The starting design is an antibody Fv, its heavy chain (HC) and light chain (LC) set against strands, loops and a helical stretch of a DUF1918 domain-containing protein from Pseudonocardiaceae. All structures and binding effects described here are computed, not measured.

Target: MASRTYRVTDAAGREVRAGDQVTSFRGEPATFLRVTRGTEYNGTARVLVRWQDGWEHDYYDRVFDLTVETVTDGGTTPTG

Starting design: VH: EVQLVESGGGLVQPGGSLKLSCAASGFTFSNHVMHWVRQASGKGLEWVGRIKTKLSNYATAYAASMRGRLTISRDDSKNTAFLQMNSLKSDDTAMYYCVIQINLRLDQWGQGTLVTVSS VL: DIVMTQSPLSLSVTPGEPASISCRSSQSLNENDGDIFLEWYLQKPGQSPQPLIYLASNRFSGVPDRFSGSGSGTDFTLKIIRVEAEDAGTYYCMQGQQTPFTFGQGTRLEIK

Backbone model:
């Protein structure tokens, strides 16, 4: 299975990377860690966050108003 | 340890006003959404409203029955949330709880402060 | 507003027996693209409500494993496998999917 790379953007269209702050739809801040499930199954995604108290939990991307896109690395397989 | 202490309840006449306070300690107050929930004697729980954090521009939402008469505010420097109630009616008689949202959950509830609206 | 309807409104249970409380929402809480913000609370006589379940099926810290939550869509259930005397009180479901947040009308659990 090929490795998958995800691009995550917030509601303003800014890219979100591991360690960046995100805000829940209820207004609480958390630290974005990574995508735990991409959109390939049903068009939705899940992301893992760390809360202020250190607790980690994953949620659907919409909980933090994020958009997750699956991107394929642009590398080429050598012709052989 | 998380502590929430409501105050400001009491007896008030119809048409009157009260301002309730919810003093918080033991956590980073400014990072958490604060809710108010009320309960009339012998009745169920009723969500009153909430106020979001500074990052969310302190946005408020209210139950429809409360809109126009209630204002929720907060002072992050004092770790305190407020509920201003105006034009009080007898059916506003209830125990008022402040509730702190922790990690998307209504986790900690205060002991409540009683508001009695009576002639 | 999303209306939350509980049943039964009152329940009397012998210690050691199971209890089951239903909560139905007027519209689906999980449209296949989000988490289910449904919570359960217990209010013991003379006390503030205490949380039991979040995200429909997860127990809050310190909640005994005899409590379990389940459900999706519009139908949710709180179960107590073996009721104990300390479980007496009124149980509420609440949706926090959208404002205004709304509670069910409550289910009073009485221990025989």
């Amino acid at each position: 299975m090929a490795s998958r790379t995800y691009r995550v953007t917030d509601a303003a269209g800014r890219e979100v990377r591991a360690g960046d702050q995100v805000t829940s739809f209820r207004g609480e801040p958390a630290t974005f860690l990574r995508v735990t499930r991409g959109t390939e199954y049903n068009g939705t995604a899940r992301v893992l966050v760390r809360w202020q108290d250190g607790w980690e939990h994953d949620y659907y991307d919409r909980v933090f108003d994020l958009t997750v896109e699956t991107v394929t690395d642009g590398g080429t397989t050598p012709t052989g | 340890e998380v502590q929430l202490v409501e105050s400001g309840g009491g007896l008030v006449q119809p048409g009157g006003s009260l301002k309730l306070s919810c003093a918080a300690s033991g956590f980073t107050f400014s990072n958490h959404v604060m809710h108010w929930v009320r309960q009339a004697s012998g009745k169920g729980l009723e969500w009153v409203g909430r106020i979001k954090t500074k990052l969310s521009n302190y946005a408020t939402a209210y139950a429809a029955s409360m809109r126009g008469r209630l204002t929720i505010s907060r002072d992050d420097s004092k770790n305190t949330a407020f509920l201003q109630m105006n034009s009080l009616k007898s059916d506003d008689t209830a125990m008022y709880y402040c509730v702190i949202q922790i990690n998307l959950r209504l986790d900690q509830w205060g002991q409540g402060t009683l508001v009695t609206v009576s002639s | 507003d999303i209306v939350m309807t509980q049943s039964p409104l009152s329940l009397s249970v012998t210690p050691g027996e199971p209890a089951s409380i239903s909560c139905r929402s007027s519209q689906s809480l999980n449209e296949n693209d989000g988490d289910i913000f449904l919570e359960w609370y217990l209010q013991k006589p003379g006390q503030s409500p205490q949380p039991l379940i979040y995200l429909a099926s997860n127990r809050f810290s310190g909640v005994p494993d005899r409590f379990s939550g389940s459900g999706s869509g519009t139908d949710f259930t709180l179960k107590i496998i073996r009721v104990e005397a300390e479980d007496a009180g009124t149980y509420y479901c609440m949706q926090g999917q959208q404002t205004p947040f709304t509670f069910g009308q409550g289910t009073r659990l009485e221990i025989k």

Numbering is sequential along each chain; binder residues carry HC or LC, and unprefixed residues are the target's. The target loop bearing Phe25 and Arg26 lies between the two chains, met by HC Lys52, HC Gln101, HC Leu104, LC Phe37 and LC Phe101. To one side, CDR-H3 reaches Trp51, Asp53 and Trp55. To the other, LC Asp33 and LC Asp35 form salt bridges with Arg62 and Arg46, respectively. Each mutant is compared with the template, the best design so far.

LC F37S, in CDR-L1, is predicted to bind far worse. The original phenyl ring rests against Phe25, Arg26 and Val63, whereas the serine mutant cannot be placed reliably on the target. Its contacts are therefore unknown, but a small hydroxyl side chain is probably a poor replacement for a broad nonpolar surface.

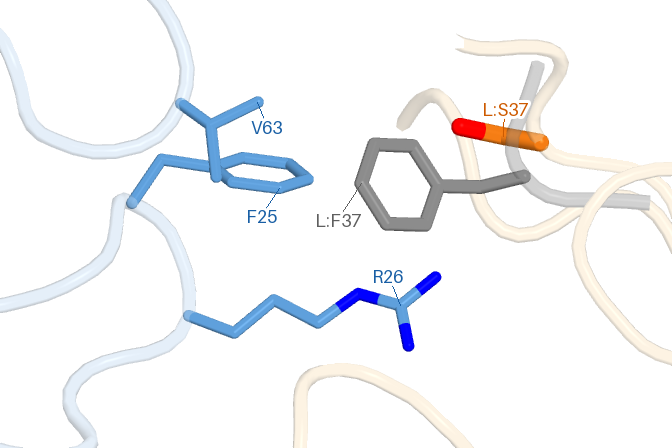
LC F37S overlaid on the template's pose near target Phe25, Arg26 and Val63, with the old side chain gray, the new one orange and target residues blue. Here and below, any dashes link polar atoms that lie close in one sampled model; some don't hold up in repeat predictions, and the text doesn't count them.

In CDR-H3, HC N103H raises predicted binding. Like asparagine, histidine lies against Trp51 and Trp55 and hydrogen-bonds to Asp53, although a backbone hydrogen bond to Glu28 and some packing elsewhere are lost. The imidazole may suit the flanking tryptophans better than an amide does while still offering a polar partner to the carboxylate. This mutant becomes the template.

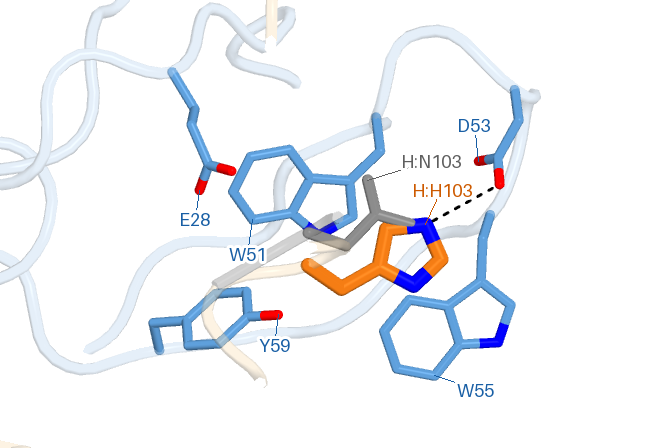
HC N103H with target Glu28, Trp51, Asp53 and Trp55.

With LC F37M in place, the binder is expected to hold the target far more weakly. In the current template the ring touches Phe25 and Val63; methionine keeps Phe25 but trades Val63 for Arg26. Elsewhere, LC Tyr54 leaves Trp55 and the HC His103 backbone bonds to Glu28. Taken with the serine result, this suggests that the site needs a flat, rigid ring as well as hydrophobicity. LC Phe37 is retained.

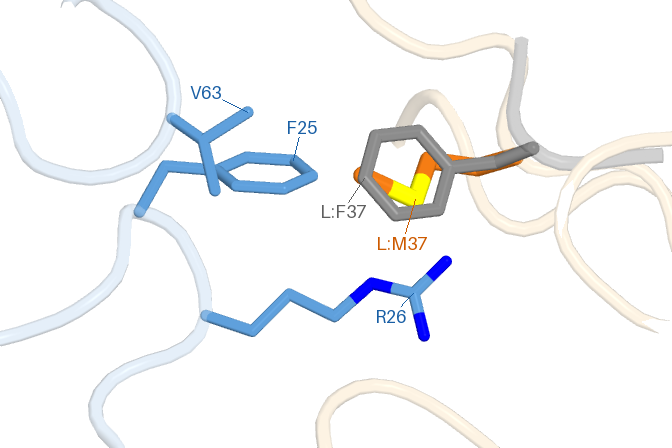
LC F37M beside target Phe25, Arg26 and Val63.

The HC L104I mutant, altered in CDR-H3, is predicted to show weaker binding than the template. Leucine sits among Arg26, Trp51 and Tyr59, with its backbone hydrogen-bonded to Arg26. Isoleucine loses Tyr59 while adding Ser24, Phe25 and a backbone bond to Glu28. Moving the branch closer to the main chain may spoil the fit in a way the new contacts cannot offset, and leucine stays.

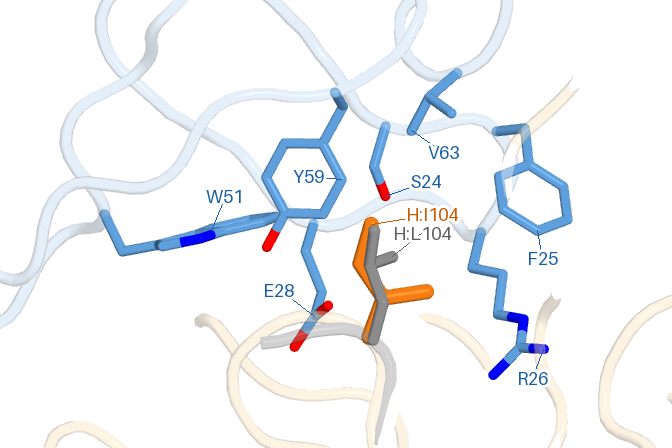
HC L104I among target Ser24, Phe25, Arg26, Glu28, Trp51 and Tyr59.

With HC H103V, computed binding goes down sharply. Histidine joins Trp51, Trp55 and Asp53, but no dependable bound arrangement emerges for valine. A short, branched hydrocarbon cannot hydrogen-bond to the carboxylate and presumably covers the tryptophans poorly. The template is unchanged.

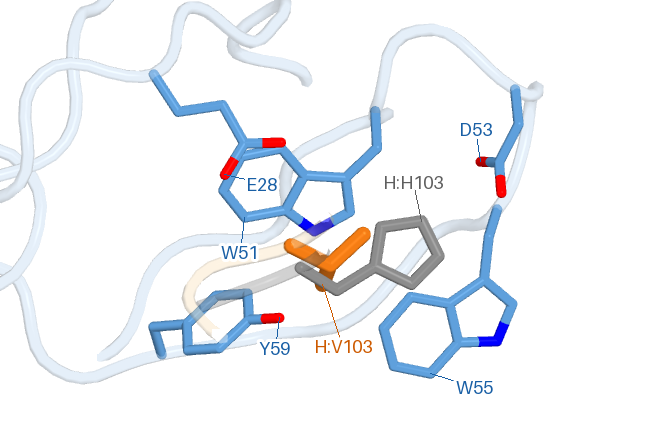
HC H103V near target Trp51, Asp53 and Trp55.

The CDR-L3 mutant LC F101H, assessed against the template, is judged worse in predicted binding. Phenylalanine lies against Arg26, which histidine only grazes. A phenyl ring can offer arginine both nonpolar packing and cation–π attraction, and the smaller, more polar imidazole probably supplies less of each. New HC contacts with Gly27 and the Arg26 backbone do not compensate, so the substitution is dropped.

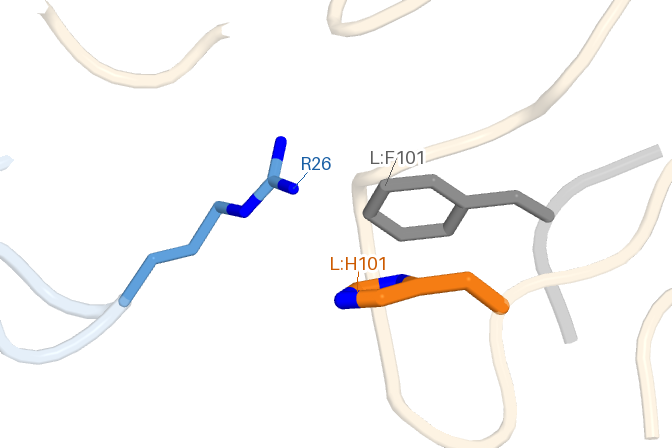
LC F101H next to target Arg26.

For HC H103M, the prediction is much weaker binding. Methionine still touches Trp51 and Trp55 and gains a backbone hydrogen bond to Glu28, but the bond to Asp53 disappears, as does the contact between LC Tyr54 and Trp55. Nonpolar contact with the tryptophans thus appears insufficient without a partner for the neighbouring carboxylate. Histidine is kept.

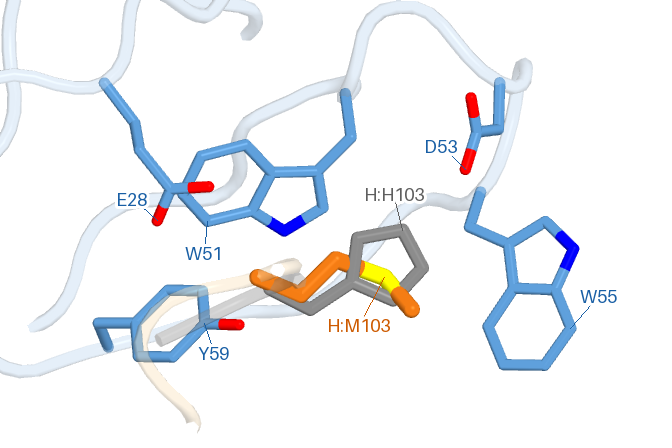
HC H103M with target Glu28, Trp51, Asp53 and Trp55.

LC F101S lowers modelled binding. Serine makes only marginal contact with Arg26, where phenylalanine provides a packing surface. Histidine and serine differ greatly in shape yet both give up most of this contact, which points to coverage of the arginine as the likely role of LC Phe101. The template stands.

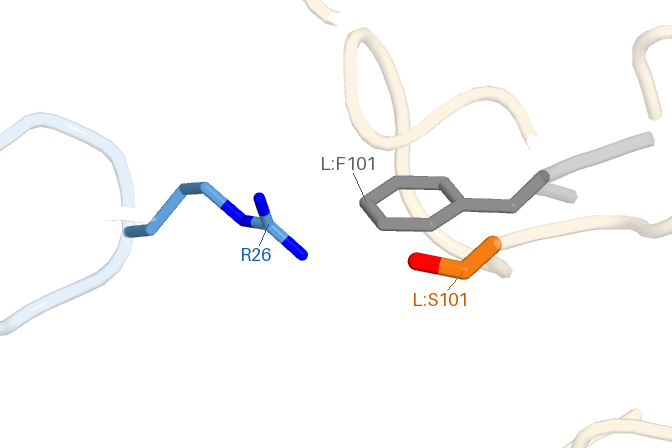
LC F101S next to target Arg26.

With HC L104Y in place, the binder is predicted to engage the target far less well. Tyrosine keeps Arg26 and Trp51, reaches Val63 and Phe64, and hydrogen-bonds to Ser24 and Glu28. However, leucine's contact with Tyr59 and its backbone bond to Arg26 are lost. HC Asn31 and HC Leu55 also leave Pro29, and HC Lys52 shifts from Arg26 to Gly27. The larger ring may be accommodated only by disturbing the surrounding interface, and it is not carried forward.

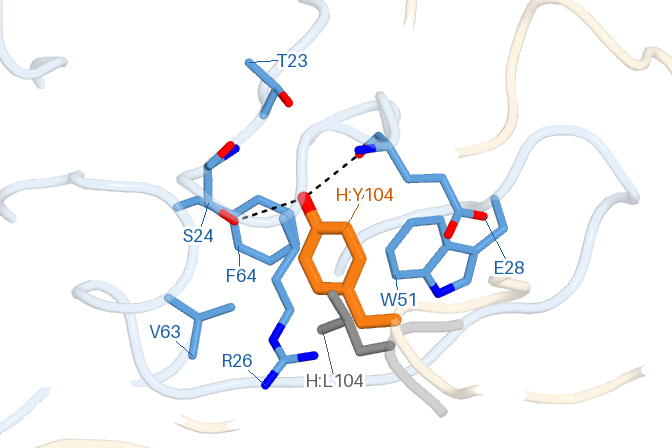
HC L104Y among target Ser24, Arg26, Glu28, Trp51, Val63 and Phe64.

The HC V33F mutant, altered in CDR-H1, is expected to bind about on par with the template. Valine touches Arg26, and phenylalanine extends that contact along Gly27 and Glu28. The light chain also gains contacts with His57 and Tyr59, but HC Thr53 loses its hydrogen bond to the Gly27 backbone and HC Asn31 leaves Pro29. Gains and losses seem to cancel, and the template keeps valine.

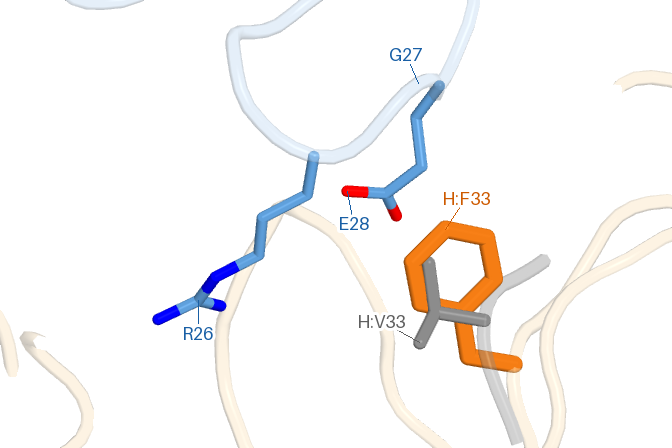
HC V33F alongside target Arg26, Gly27 and Glu28.

With HC H103W, predicted binding falls steeply. Tryptophan preserves histidine's packing with Trp51 and Trp55 and its hydrogen bond to Asp53, and it also reaches Glu28 and Gln52. These contacts do not explain the loss. One possibility is that the bulky indole fits only with strain, so that size matters here as well as hydrogen bonding. The substitution is discarded.

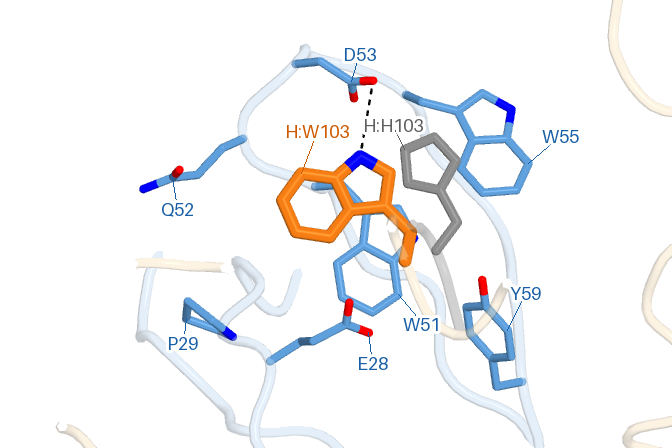
HC H103W with target Glu28, Trp51, Gln52, Asp53 and Trp55.

HC L55D, in CDR-H2, is judged a weaker predicted binder than the template. Leucine rests on Pro29, whereas aspartate gives up that contact and merely brushes Gln21. The nonpolar proline ring is a natural partner for an aliphatic side chain, and the shorter carboxylate apparently finds no charged partner in exchange. Leucine is retained.

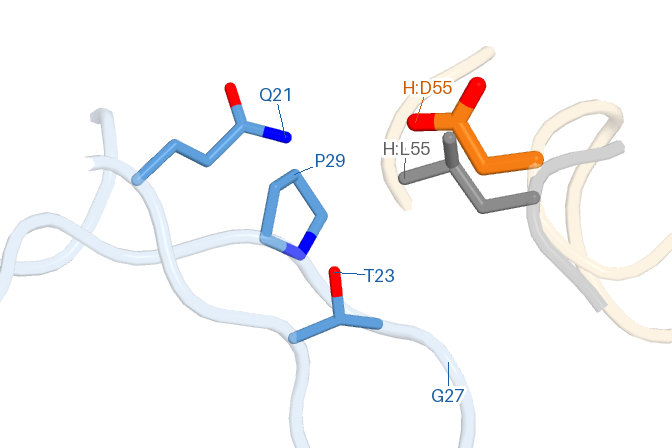
HC L55D near target Gln21, Thr23, Gly27 and Pro29.

For LC D33G, in CDR-L1, the prediction is no appreciable difference. Although this aspartate forms a salt bridge with Arg62 in the starting design, it scarcely reaches that residue in the current template. Glycine instead hydrogen-bonds to Arg62 through its backbone. The acidic side chain seems to contribute little in this setting, but removing it brings no advantage and the template is unchanged.

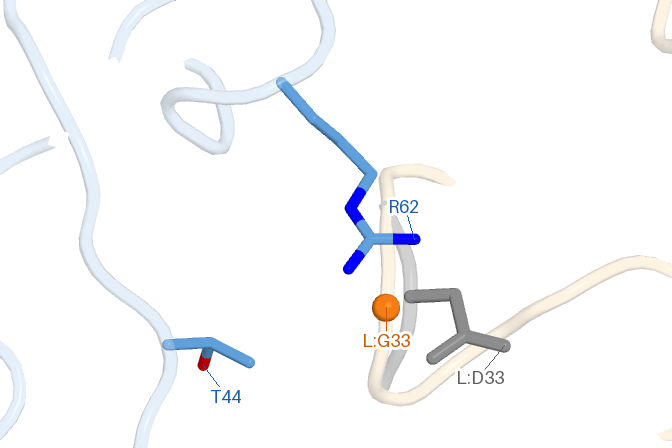
LC D33G beside target Thr44 and Arg62.

In CDR-H3, HC Q101E raises computed binding. Glutamine hydrogen-bonds to Arg26 and Glu28; glutamate, nearly identical in shape, leaves Glu28 and settles against Arg26 in a salt bridge. Glu28 is taken up by HC His32 and the backbone of HC His103, while HC Thr53 gains packing with Gly27. The likely benefit is a countercharge for an arginine already surrounded by binder side chains. The template now carries HC N103H/Q101E.

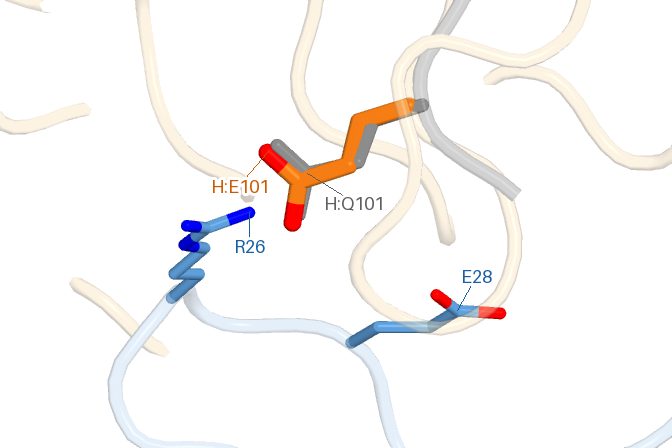
HC Q101E with target Arg26 and Glu28.

With HC L104Y placed in this new template, the binder is expected to bind far worse. This time tyrosine preserves leucine's contacts with Phe25, Arg26, Trp51 and Tyr59, including the backbone bond to Arg26, and adds Ser24, Val63 and Phe64. Lost contacts therefore cannot explain both tyrosine results. Crowding, or the cost of burying a hydroxyl group, is a more consistent inference. Leucine stays.

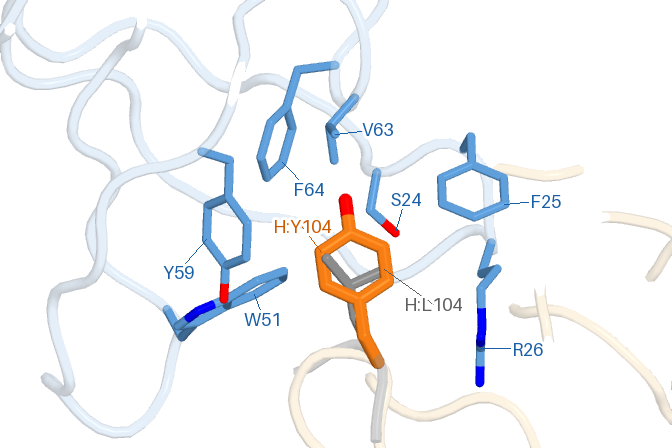
HC L104Y among target Ser24, Phe25, Arg26, Trp51, Tyr59, Val63 and Phe64.

The best design overall is HC N103H/Q101E, with the light chain unaltered. It is predicted to bind far better than the starting design, and its interface is modelled with confidence.

Final design: VH: EVQLVESGGGLVQPGGSLKLSCAASGFTFSNHVMHWVRQASGKGLEWVGRIKTKLSNYATAYAASMRGRLTISRDDSKNTAFLQMNSLKSDDTAMYYCVIEIHLRLDQWGQGTLVTVSS VL: DIVMTQSPLSLSVTPGEPASISCRSSQSLNENDGDIFLEWYLQKPGQSPQPLIYLASNRFSGVPDRFSGSGSGTDFTLKIIRVEAEDAGTYYCMQGQQTPFTFGQGTRLEIK

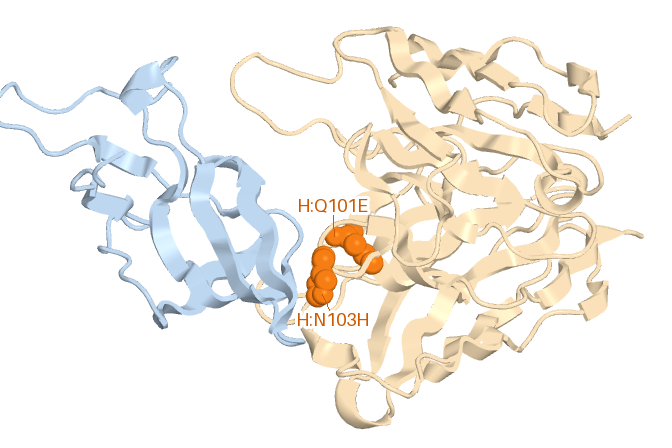
The final complex, with the target pale blue, the binder pale orange and the side chains of HC N103H/Q101E as orange spheres.

The predictions favor a binder that surrounds Arg26 with both charge and nonpolar surface: a carboxylate at HC 101, a phenyl ring at LC 101, and a leucine at HC 104 that also reaches Trp51 and Tyr59. They favor phenylalanine at LC 37 against Phe25 and Val63, and a nonpolar side chain at HC 55 over Pro29. At HC 103, the site formed by Trp51, Asp53 and Trp55 appears to want a compact, planar hydrogen-bond donor, with histidine preferred to asparagine. HC 33 and LC 33 each tolerate the one substitution tried, and the salt bridge from LC Asp35 to Arg46 persists but is untested.

The largest predicted losses come from serine or methionine at LC 37, tyrosine at HC 104, and valine, methionine or tryptophan at HC 103. Isoleucine at HC 104, aspartate at HC 55 and smaller polar residues at LC 101 are also best avoided. On this surface, the predictions reward matched shape and charge over extra contacts gained through bulk.